The target is a bacterial protein of the phage baseplate plug family.

Target sequence: MAITTIYELPLFADSTNYRYSTALGGQSLGIRLYWNSRAGLWHMDVLRDDESPIYTGLALVPQFPLLADIPNTELPGYFLLKPINIELGVSPTDKLKDDPLSIASLFKLFYMLPGEGQRYGDAPRPGDWDEIIQAFYVRR

Starting minibinder: DIEEIEFDEVENIGELIFLALDYISKRSKNSGKGKVKDRTYVVRSKDLPEDNVVIIKRTIVEV

A model of the two together, with the target as the first chain:
């Protein structure tokens, strides 16, 4: 099966530390999101229904596919924090350091569940977001 | 409810995934709290095998 399913996870604009429950790929999970001012990045915990951790302290680095290269039959997908809009010479990460709550207006958070035979390598790579966007739109 | 989206001139599934993510990222803002209307996007390209499909769902969350 070559179907890729993507789940859009909400980001809140009113708190720097919050938790919600949701279902991803039919699996009930707890998601905790919190700002780490020392690292200058939001972090995420992924919890089971019983609050036991699957992963803790995942740093949400924009455009970097979290867990994409880690085999885990319990959580087979990966997470992607994607900037909504790319402006040349402007860093959304720098804006987050000034205002962590701006994450809700600057980014979308996705959980990517690839179909059988598909690999992360077909998704945008870590690196300069402007370069990735320009490569796609110029080619078209 | 279901919305179908089609992109042309796509050479592989990775390009389709990228275009789908870019499209969705620009259409709506994060709503934040509570339940959001469940909407599913089905993304295809005639330039790819028929079973190469990207499905995008908004999650239902409980705070």
């Amino acid at each position: 099966m070559a179907i890729t399913t993507i789940y859009e996870l909400p980001l809140f604009a009113d708190s720097t530390n919050y938790r919600y429950s949701t279902a991803l790929g039919g699996q009930s999970l707890g998601i905790r999101l919190y700002w780490n001012s020392r690292a200058g990045l939001w972090h995420m915990d992924v919890l089971r229904d019983d609050e036991s951790p699957i992963y803790t302290g995942l740093a949400l680095v924009p455009q970097f596919p979290l867990l994409a290269d880690i085999p885990n039959t319990e959580l087979p997908g990966y997470f992607l924090l994607k900037p909504i809009n790319i402006e040349l010479g402007v860093s959304p990460t720098d804006k987050l350091k000034d205002d962590p709550l701006s994450i809700a207006s600057l980014f979308k958070l996705f959980y990517m569940l690839p179909g059988e035979g598909q690999r992360y390598g077909d998704a945008p790579r870590p690196g300069d977001w402007d370069e990735i966007i320009q490569a796609f739109y110029v080619r078209r | 409810d279901i919305e179908e989206i089609e992109f042309d001139e796509v050479e592989n599934i990775g390009e389709l995934i990228f275009l789908a993510l870019d499209y969705i990222s620009k259409r709506s803002k994060n709503s934040g709290k509570g339940k959001v209307k469940d909407r599913t996007y089905v993304v295809r390209s005639k330039d790819l095998p028929e079973d190469n499909v990207v499905i995008i769902k908004r999650t239902i969350v409980e705070v």

All structures here are computed, and every change in binding is a prediction rather than a measurement.

## Step 1: positions 17 and 51

Bearing p.Ile17Leu + p.Asp51Lys, the binder is predicted to bind less strongly than the starting baseline. Leu17, in the binder's helix, reaches beyond target Thr4 to Ile6, Met112 and Ile132, while loop residue 51 still only grazes the target's N-terminus. The pose shifts, however, breaking binder Glu15's salt bridge to target Arg139 and binder Val53's backbone pairing with target Thr4. Neither edit is kept.

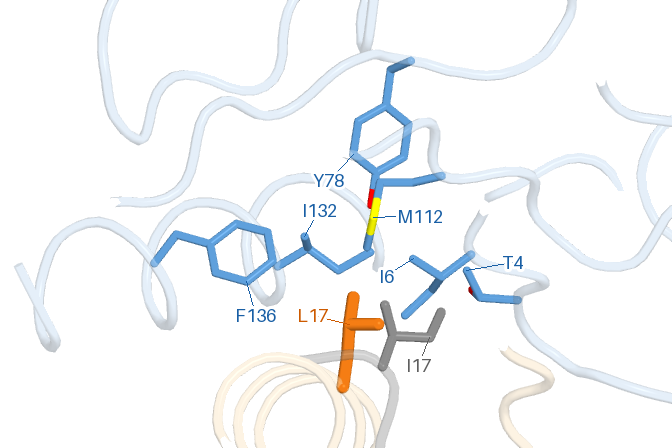
The p.Ile17Leu edit near target Thr4, Ile6, Met112 and Ile132, with the old side chain gray, the new one orange and target residues blue. These views use one predicted model apiece and draw its polar contacts as dashes; the text goes by what most predictions agree on, which may be fewer bonds.

## Step 2: position 13

Introduced alone, p.Ile13Phe is a predicted improvement and enters the baseline. At the start of the binder's helix, isoleucine rests against target Gln118, whereas phenylalanine lies against target Ala2, Ile3 and Thr4. The broad ring probably covers this largely nonpolar stretch of strand better.

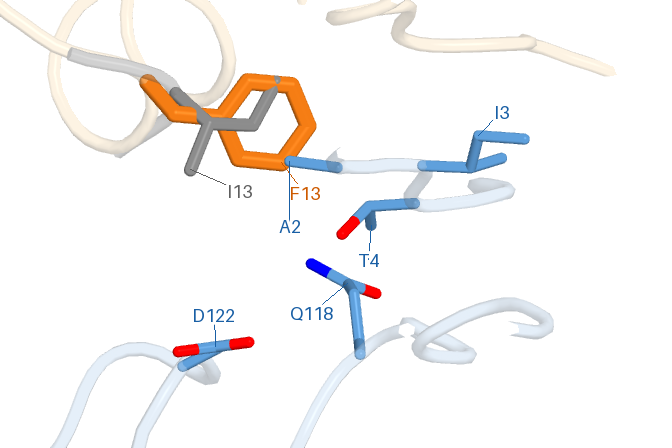
The p.Ile13Phe edit with target Ala2, Ile3, Thr4 and Gln118.

## Step 3: positions 9 and 60

The p.Glu9Arg + p.Ile60Ser variant is expected to bind more tightly than the baseline, and replaces it. Binder loop residue Glu9 has no lasting contact, but Arg9 hydrogen-bonds through its backbone to target Arg139 and Arg140 and lies against the latter despite their like charges. Binder Asp8 also engages that Arg140. Ser60, in the binder's tail, lacks isoleucine's backbone bond to target Thr22 here. The newly attached loop is a plausible source of the gain, though neither edit is tested alone.

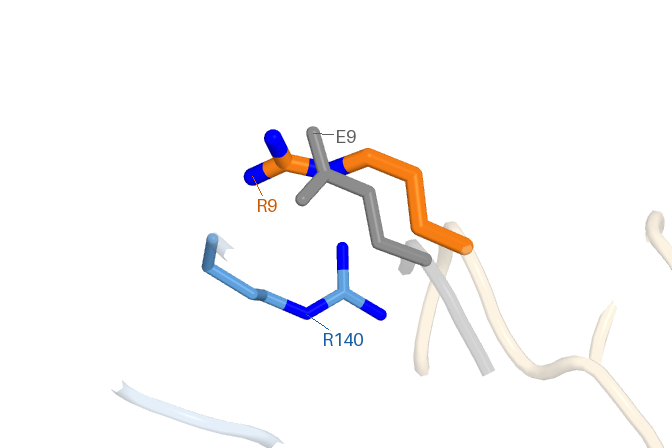
The p.Glu9Arg edit beside target Arg140.

## Step 4: positions 17 and 26

With p.Ile17Met + p.Lys26Met, modelled binding is weaker, so the baseline stays. Both edits lie in the binder's helix: Met17 adds target Met112 to its Thr4 contact, and Met26 gives up lysine's faint contact with target Ile84 and Asn85. Binder Asp22 also loses target Ile133 and Tyr137. As in step 1, extra contact at position 17 brings no net gain, although the partner edit could be masking one.

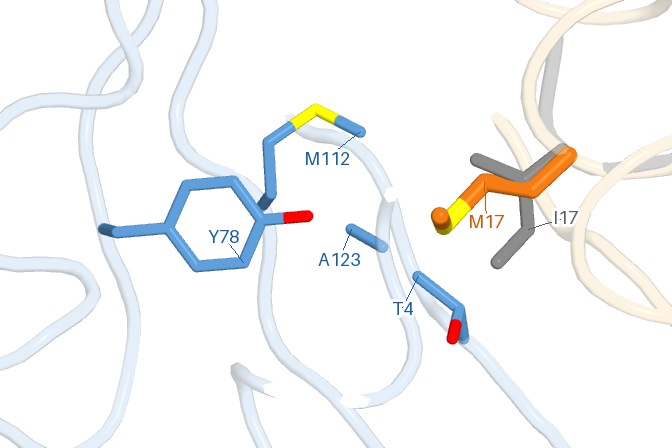
The p.Ile17Met edit near target Thr4 and Met112.

## Step 5: position 12

In this binder, p.Asn12Ser is predicted to be neutral and is not carried forward. Neither side chain makes a stable contact with the target, which probably explains why this loop position tolerates the polar swap.

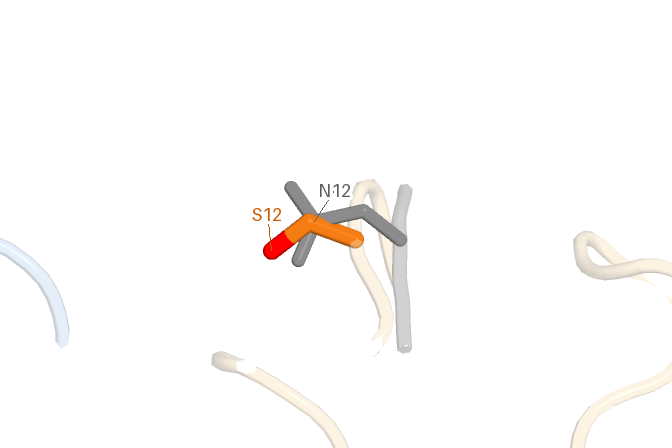
The p.Asn12Ser edit, with no target residue close enough to draw.

## Step 6: positions 9 and 55

The p.Arg9Glu + p.Ile55Ala variant is predicted to bind far less tightly than the baseline and is dropped. Restoring Glu9 removes that residue's hold on target Arg139 and Arg140, and binder Asp8 and Glu11 lose contacts too. Ala55, in the binder's pairing strand, keeps its backbone bonds to target Thr4 and Ile6 but no longer covers Thr5. Alanine also favors strands less than isoleucine does, so both edits may contribute.

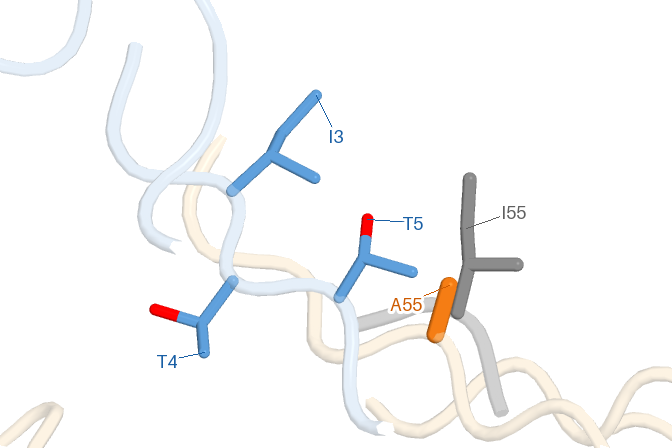
The p.Ile55Ala edit opposite target Ile3, Thr4 and Thr5.

## Step 7: positions 24 and 58

Carrying p.Ile24Val + p.Arg58Thr, the binder is predicted to bind more strongly and becomes the baseline. The smaller Val24 in its helix leaves target Phe110, and Thr58 in its strand gives up arginine's salt bridge with target Glu8. Those losses do not explain a gain. Elsewhere, binder Asp22 regains a salt bridge to target Lys82 and binder Phe18 reaches target Asp128, so the smaller side chains may let the helix settle better.

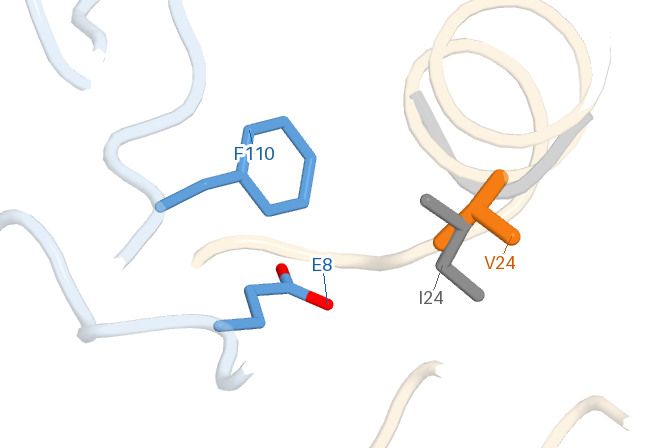
The p.Ile24Val edit near target Glu8 and Phe110.

## Step 8: positions 18 and 59

Together, p.Phe18Trp + p.Thr59Met make a neutral change for predicted binding, and the baseline stands. On the binder's helix, Trp18 retains target Pro124 and Trp129 but trades Asp128 and Ile132 for Leu80. Met59, just past the binder's strand, keeps target Tyr7 but loses threonine's hydrogen bonds to Glu8. New contacts from binder Ser25 to target Lys82, Lys108 and Phe110 may offset the losses.

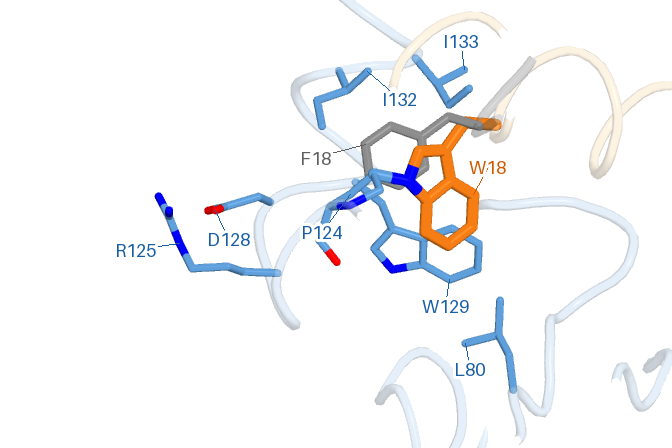
The p.Phe18Trp edit among target Leu80, Pro124, Asp128, Trp129 and Ile132.

## Step 9: positions 32 and 51

The p.Gly32Pro + p.Asp51Lys variant is computed to bind less tightly than the baseline and is set aside. Pro32 loses glycine's slight contact with target Phe12 and would restrict the binder's loop. Lys51 still touches target Met1 but lacks aspartate's hydrogen bonds to the Met1 and Ala2 backbone. A positive side chain plausibly suits the target's N-terminus less well than an acid.

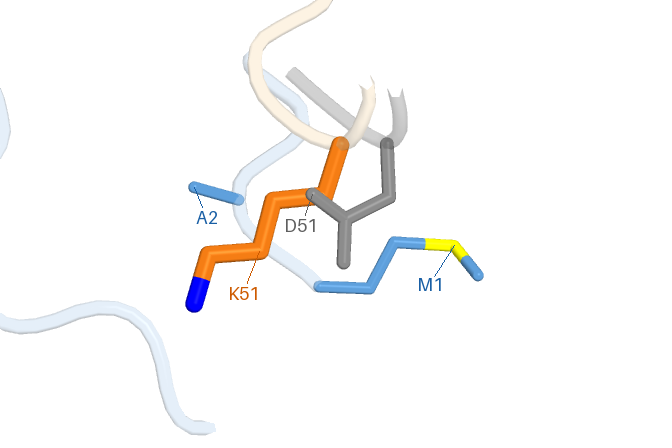
The p.Asp51Lys edit beside target Met1 and Ala2.

## Step 10: position 33

Bearing p.Lys33Pro, the binder is expected to bind less strongly, so lysine stays. Both residues rest on target Phe12, leaving the local contact no help in explaining the result. Farther away, binder Asp8 loses target Arg140 and binder Phe18 loses target Pro124. Proline may reshape its loop enough to alter how the binder sits.

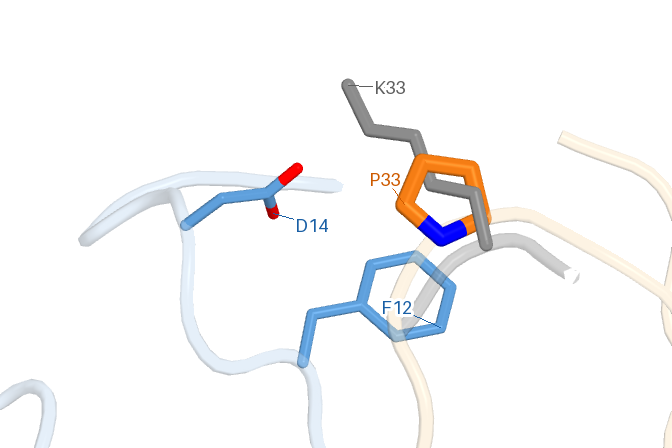
The p.Lys33Pro edit near target Phe12 and Asp14.

## Step 11: positions 9 and 60

Introduced together, p.Arg9Ile + p.Ser60Asn are neutral for modelled binding and are not adopted. Binder Ile9 keeps the backbone bond to target Arg139 and leans on that residue instead of Arg140. Binder Asn60 keeps the backbone bond to target Thr22 that serine makes in the current baseline. Position 9 therefore seems not to need a positive charge, provided the loop stays against the target.

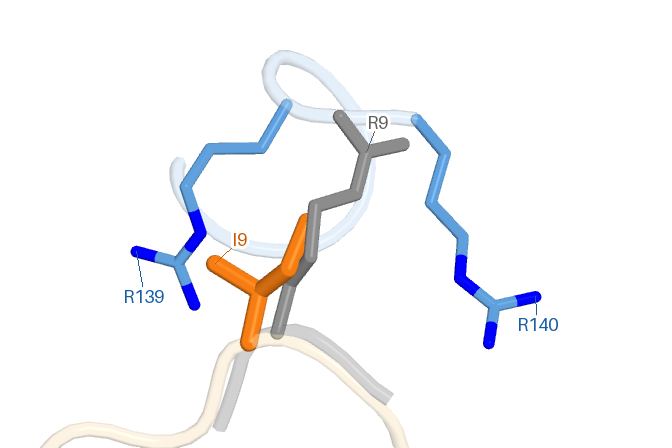
The p.Arg9Ile edit beside target Arg139 and Arg140.

## Step 12: position 59

The p.Thr59Tyr variant is predicted to bind less tightly than the baseline, which keeps threonine. Binder Thr59 rests on target Tyr7 and bonds to the Glu8 backbone through both main chain and side chain. Tyrosine keeps one backbone bond and moves onto target Pro10, while binder Ser60 loses target Thr22 and binder Val61 loses that proline. The ring probably displaces the tail. Methionine, tolerated in step 8, also loses hydrogen bonds but stays on target Tyr7.

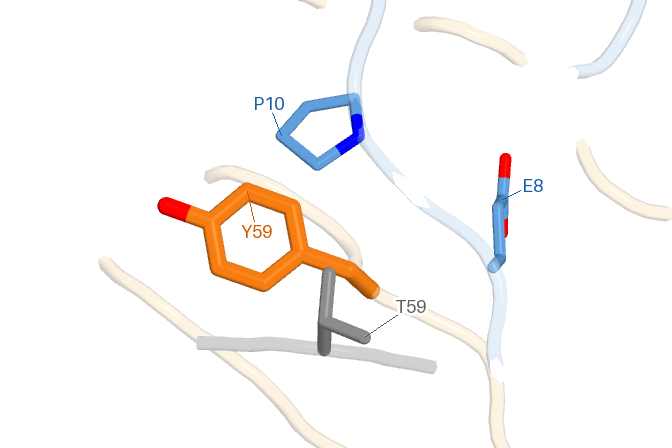
The p.Thr59Tyr edit near target Glu8 and Pro10, with the old binder laid onto the new pose.

## Step 13: positions 53 and 63

With p.Val53Ala + p.Val63Trp, predicted binding is about unchanged, and the baseline stays. Ala53 preserves the binder strand's backbone pairing with target Ala2 and Thr4. At the binder's C-terminus, Trp63 extends valine's contact with target Phe12 to Tyr18, Arg19 and Tyr20. Any benefit may be cancelled by alanine's weaker strand preference or by binder Asn30 losing contacts with target Ala104 and Phe107.

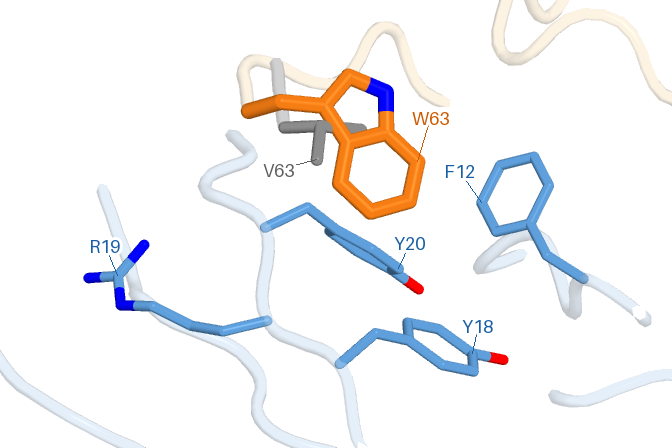
The p.Val63Trp edit against target Phe12, Tyr18, Arg19 and Tyr20.

## Step 14: positions 13 and 18

The pair p.Phe13Glu + p.Phe18Val is a large setback for predicted binding and is discarded. In the baseline, binder Phe13 covers target Ala2, Ile3 and Thr4, and binder Phe18 sits among target Pro124, Asp128, Trp129 and Ile132. The variant cannot be placed reliably, so its contacts are unknown. Replacing one ring with a charge and shrinking the other probably strips the helix of its anchors, though their separate costs are unresolved.

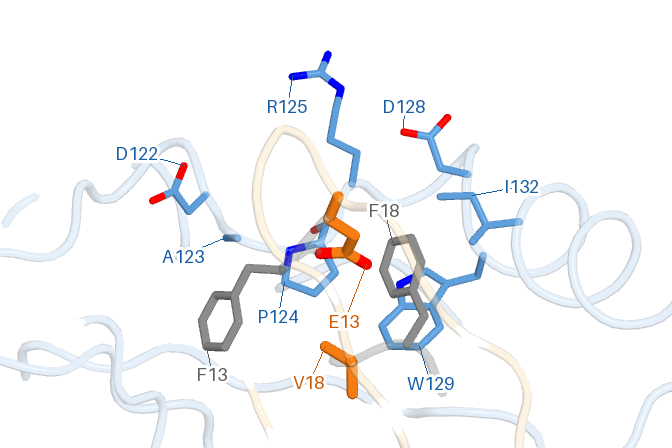
The p.Phe13Glu + p.Phe18Val variant laid onto the earlier pose, near target Asp122, Pro124, Asp128, Trp129 and Ile132.

## Step 15: positions 13 and 56

The p.Phe13Tyr + p.Ile56Lys variant is expected to bind less tightly than the baseline and is not kept. Binder Tyr13 gains hydrogen bonds to target Thr4 and contact with Asp122 but leaves Ile3. Binder Lys56 abandons isoleucine's packing on target Ile6, lying on Thr5 and Tyr7 and pairing with the Ile6 and Glu8 backbone. Binder Asn52 now pairs with target Ala2 and Thr4. The strand appears to slip by one residue, perhaps to avoid burying lysine.

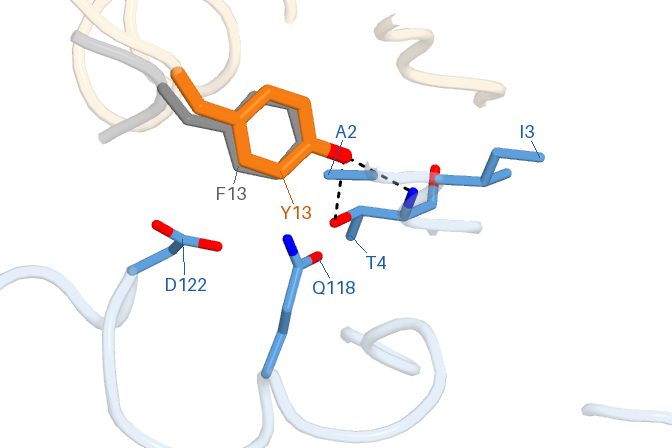
The p.Phe13Tyr edit with target Ala2, Ile3, Thr4 and Asp122.

## Step 16: positions 33 and 51

Bearing p.Lys33Asp + p.Asp51Lys, the binder is predicted to bind less strongly, and the baseline holds. Binder Asp33 only brushes target Phe12, where lysine packs against it, and sits near the like-charged target Asp14. Binder Lys51 again loses the hydrogen bonds to target Met1 and Ala2. Every variant with Lys51 fares worse, though it never appears alone.

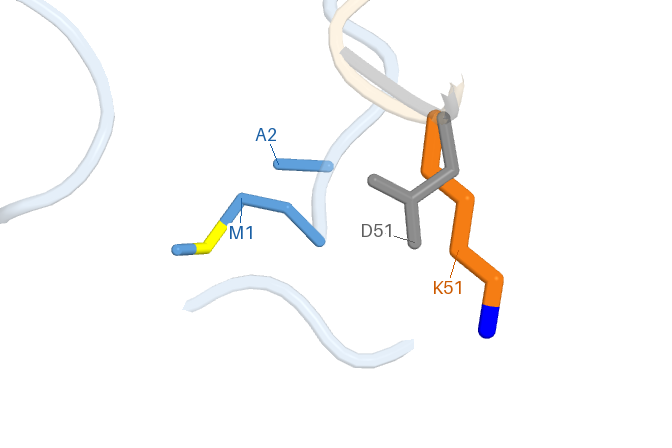
The p.Asp51Lys edit next to target Met1 and Ala2.

## What the predictions favor

The best design comes from step 7 and carries p.Glu9Arg + p.Ile13Phe + p.Ile24Val + p.Arg58Thr + p.Ile60Ser. It is predicted to bind far better than the start, with a confidently modelled interface.

Final sequence: DIEEIEFDRVENFGELIFLALDYVSKRSKNSGKGKVKDRTYVVRSKDLPEDNVVIIKTTSVEV

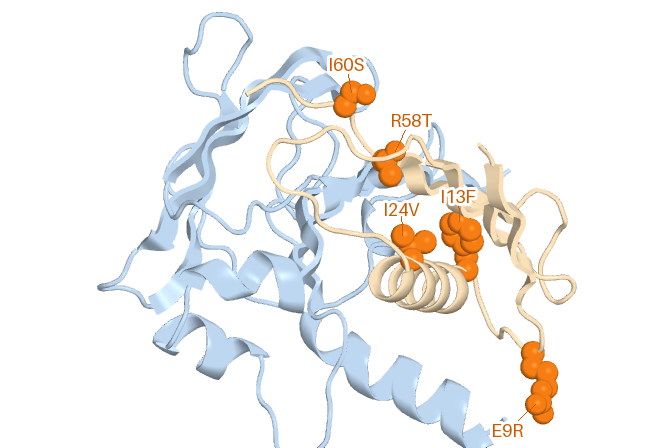
The final complex, with the target pale blue, the binder pale orange and side chains that differ from the start shown as orange spheres.

The predictions favor a binder strand paired along target Ala2 to Glu8 through binder positions 53, 55, 57 and 59. Branched, nonpolar residues at 55 and 56 appear to support that pairing, and threonine at 59 adds a side-chain hydrogen bond. The binder's tail continues onto target Pro10, Phe12 and Tyr20 to Thr22.

On the binder's helix, they favor phenylalanine at 13, the only gain traced to a single edit, and an aromatic ring at 18 against target Pro124 and Trp129. Binder Leu21 supplies nonpolar contact with target Ile6, Phe110 and Met112, while binder Glu15 and Asp22 pair with target Arg139 and Lys82, though these three are never varied. The smaller residues at binder positions 24 and 58 are favored as a pair.

At the edges, the predictions favor the binder's loop held against target Arg139 and Arg140, with Asp8 and either arginine or isoleucine at 9. They also favor binder Asp51 at the target's N-terminus and binder Lys33 on target Phe12.

The clearest things to avoid in the binder are proline at 33, tyrosine at 59 and losing both rings at 13 and 18. Lysine at 51 or 56, alanine at 55 and glutamate at 9 are suspect, but are seen only alongside other changes.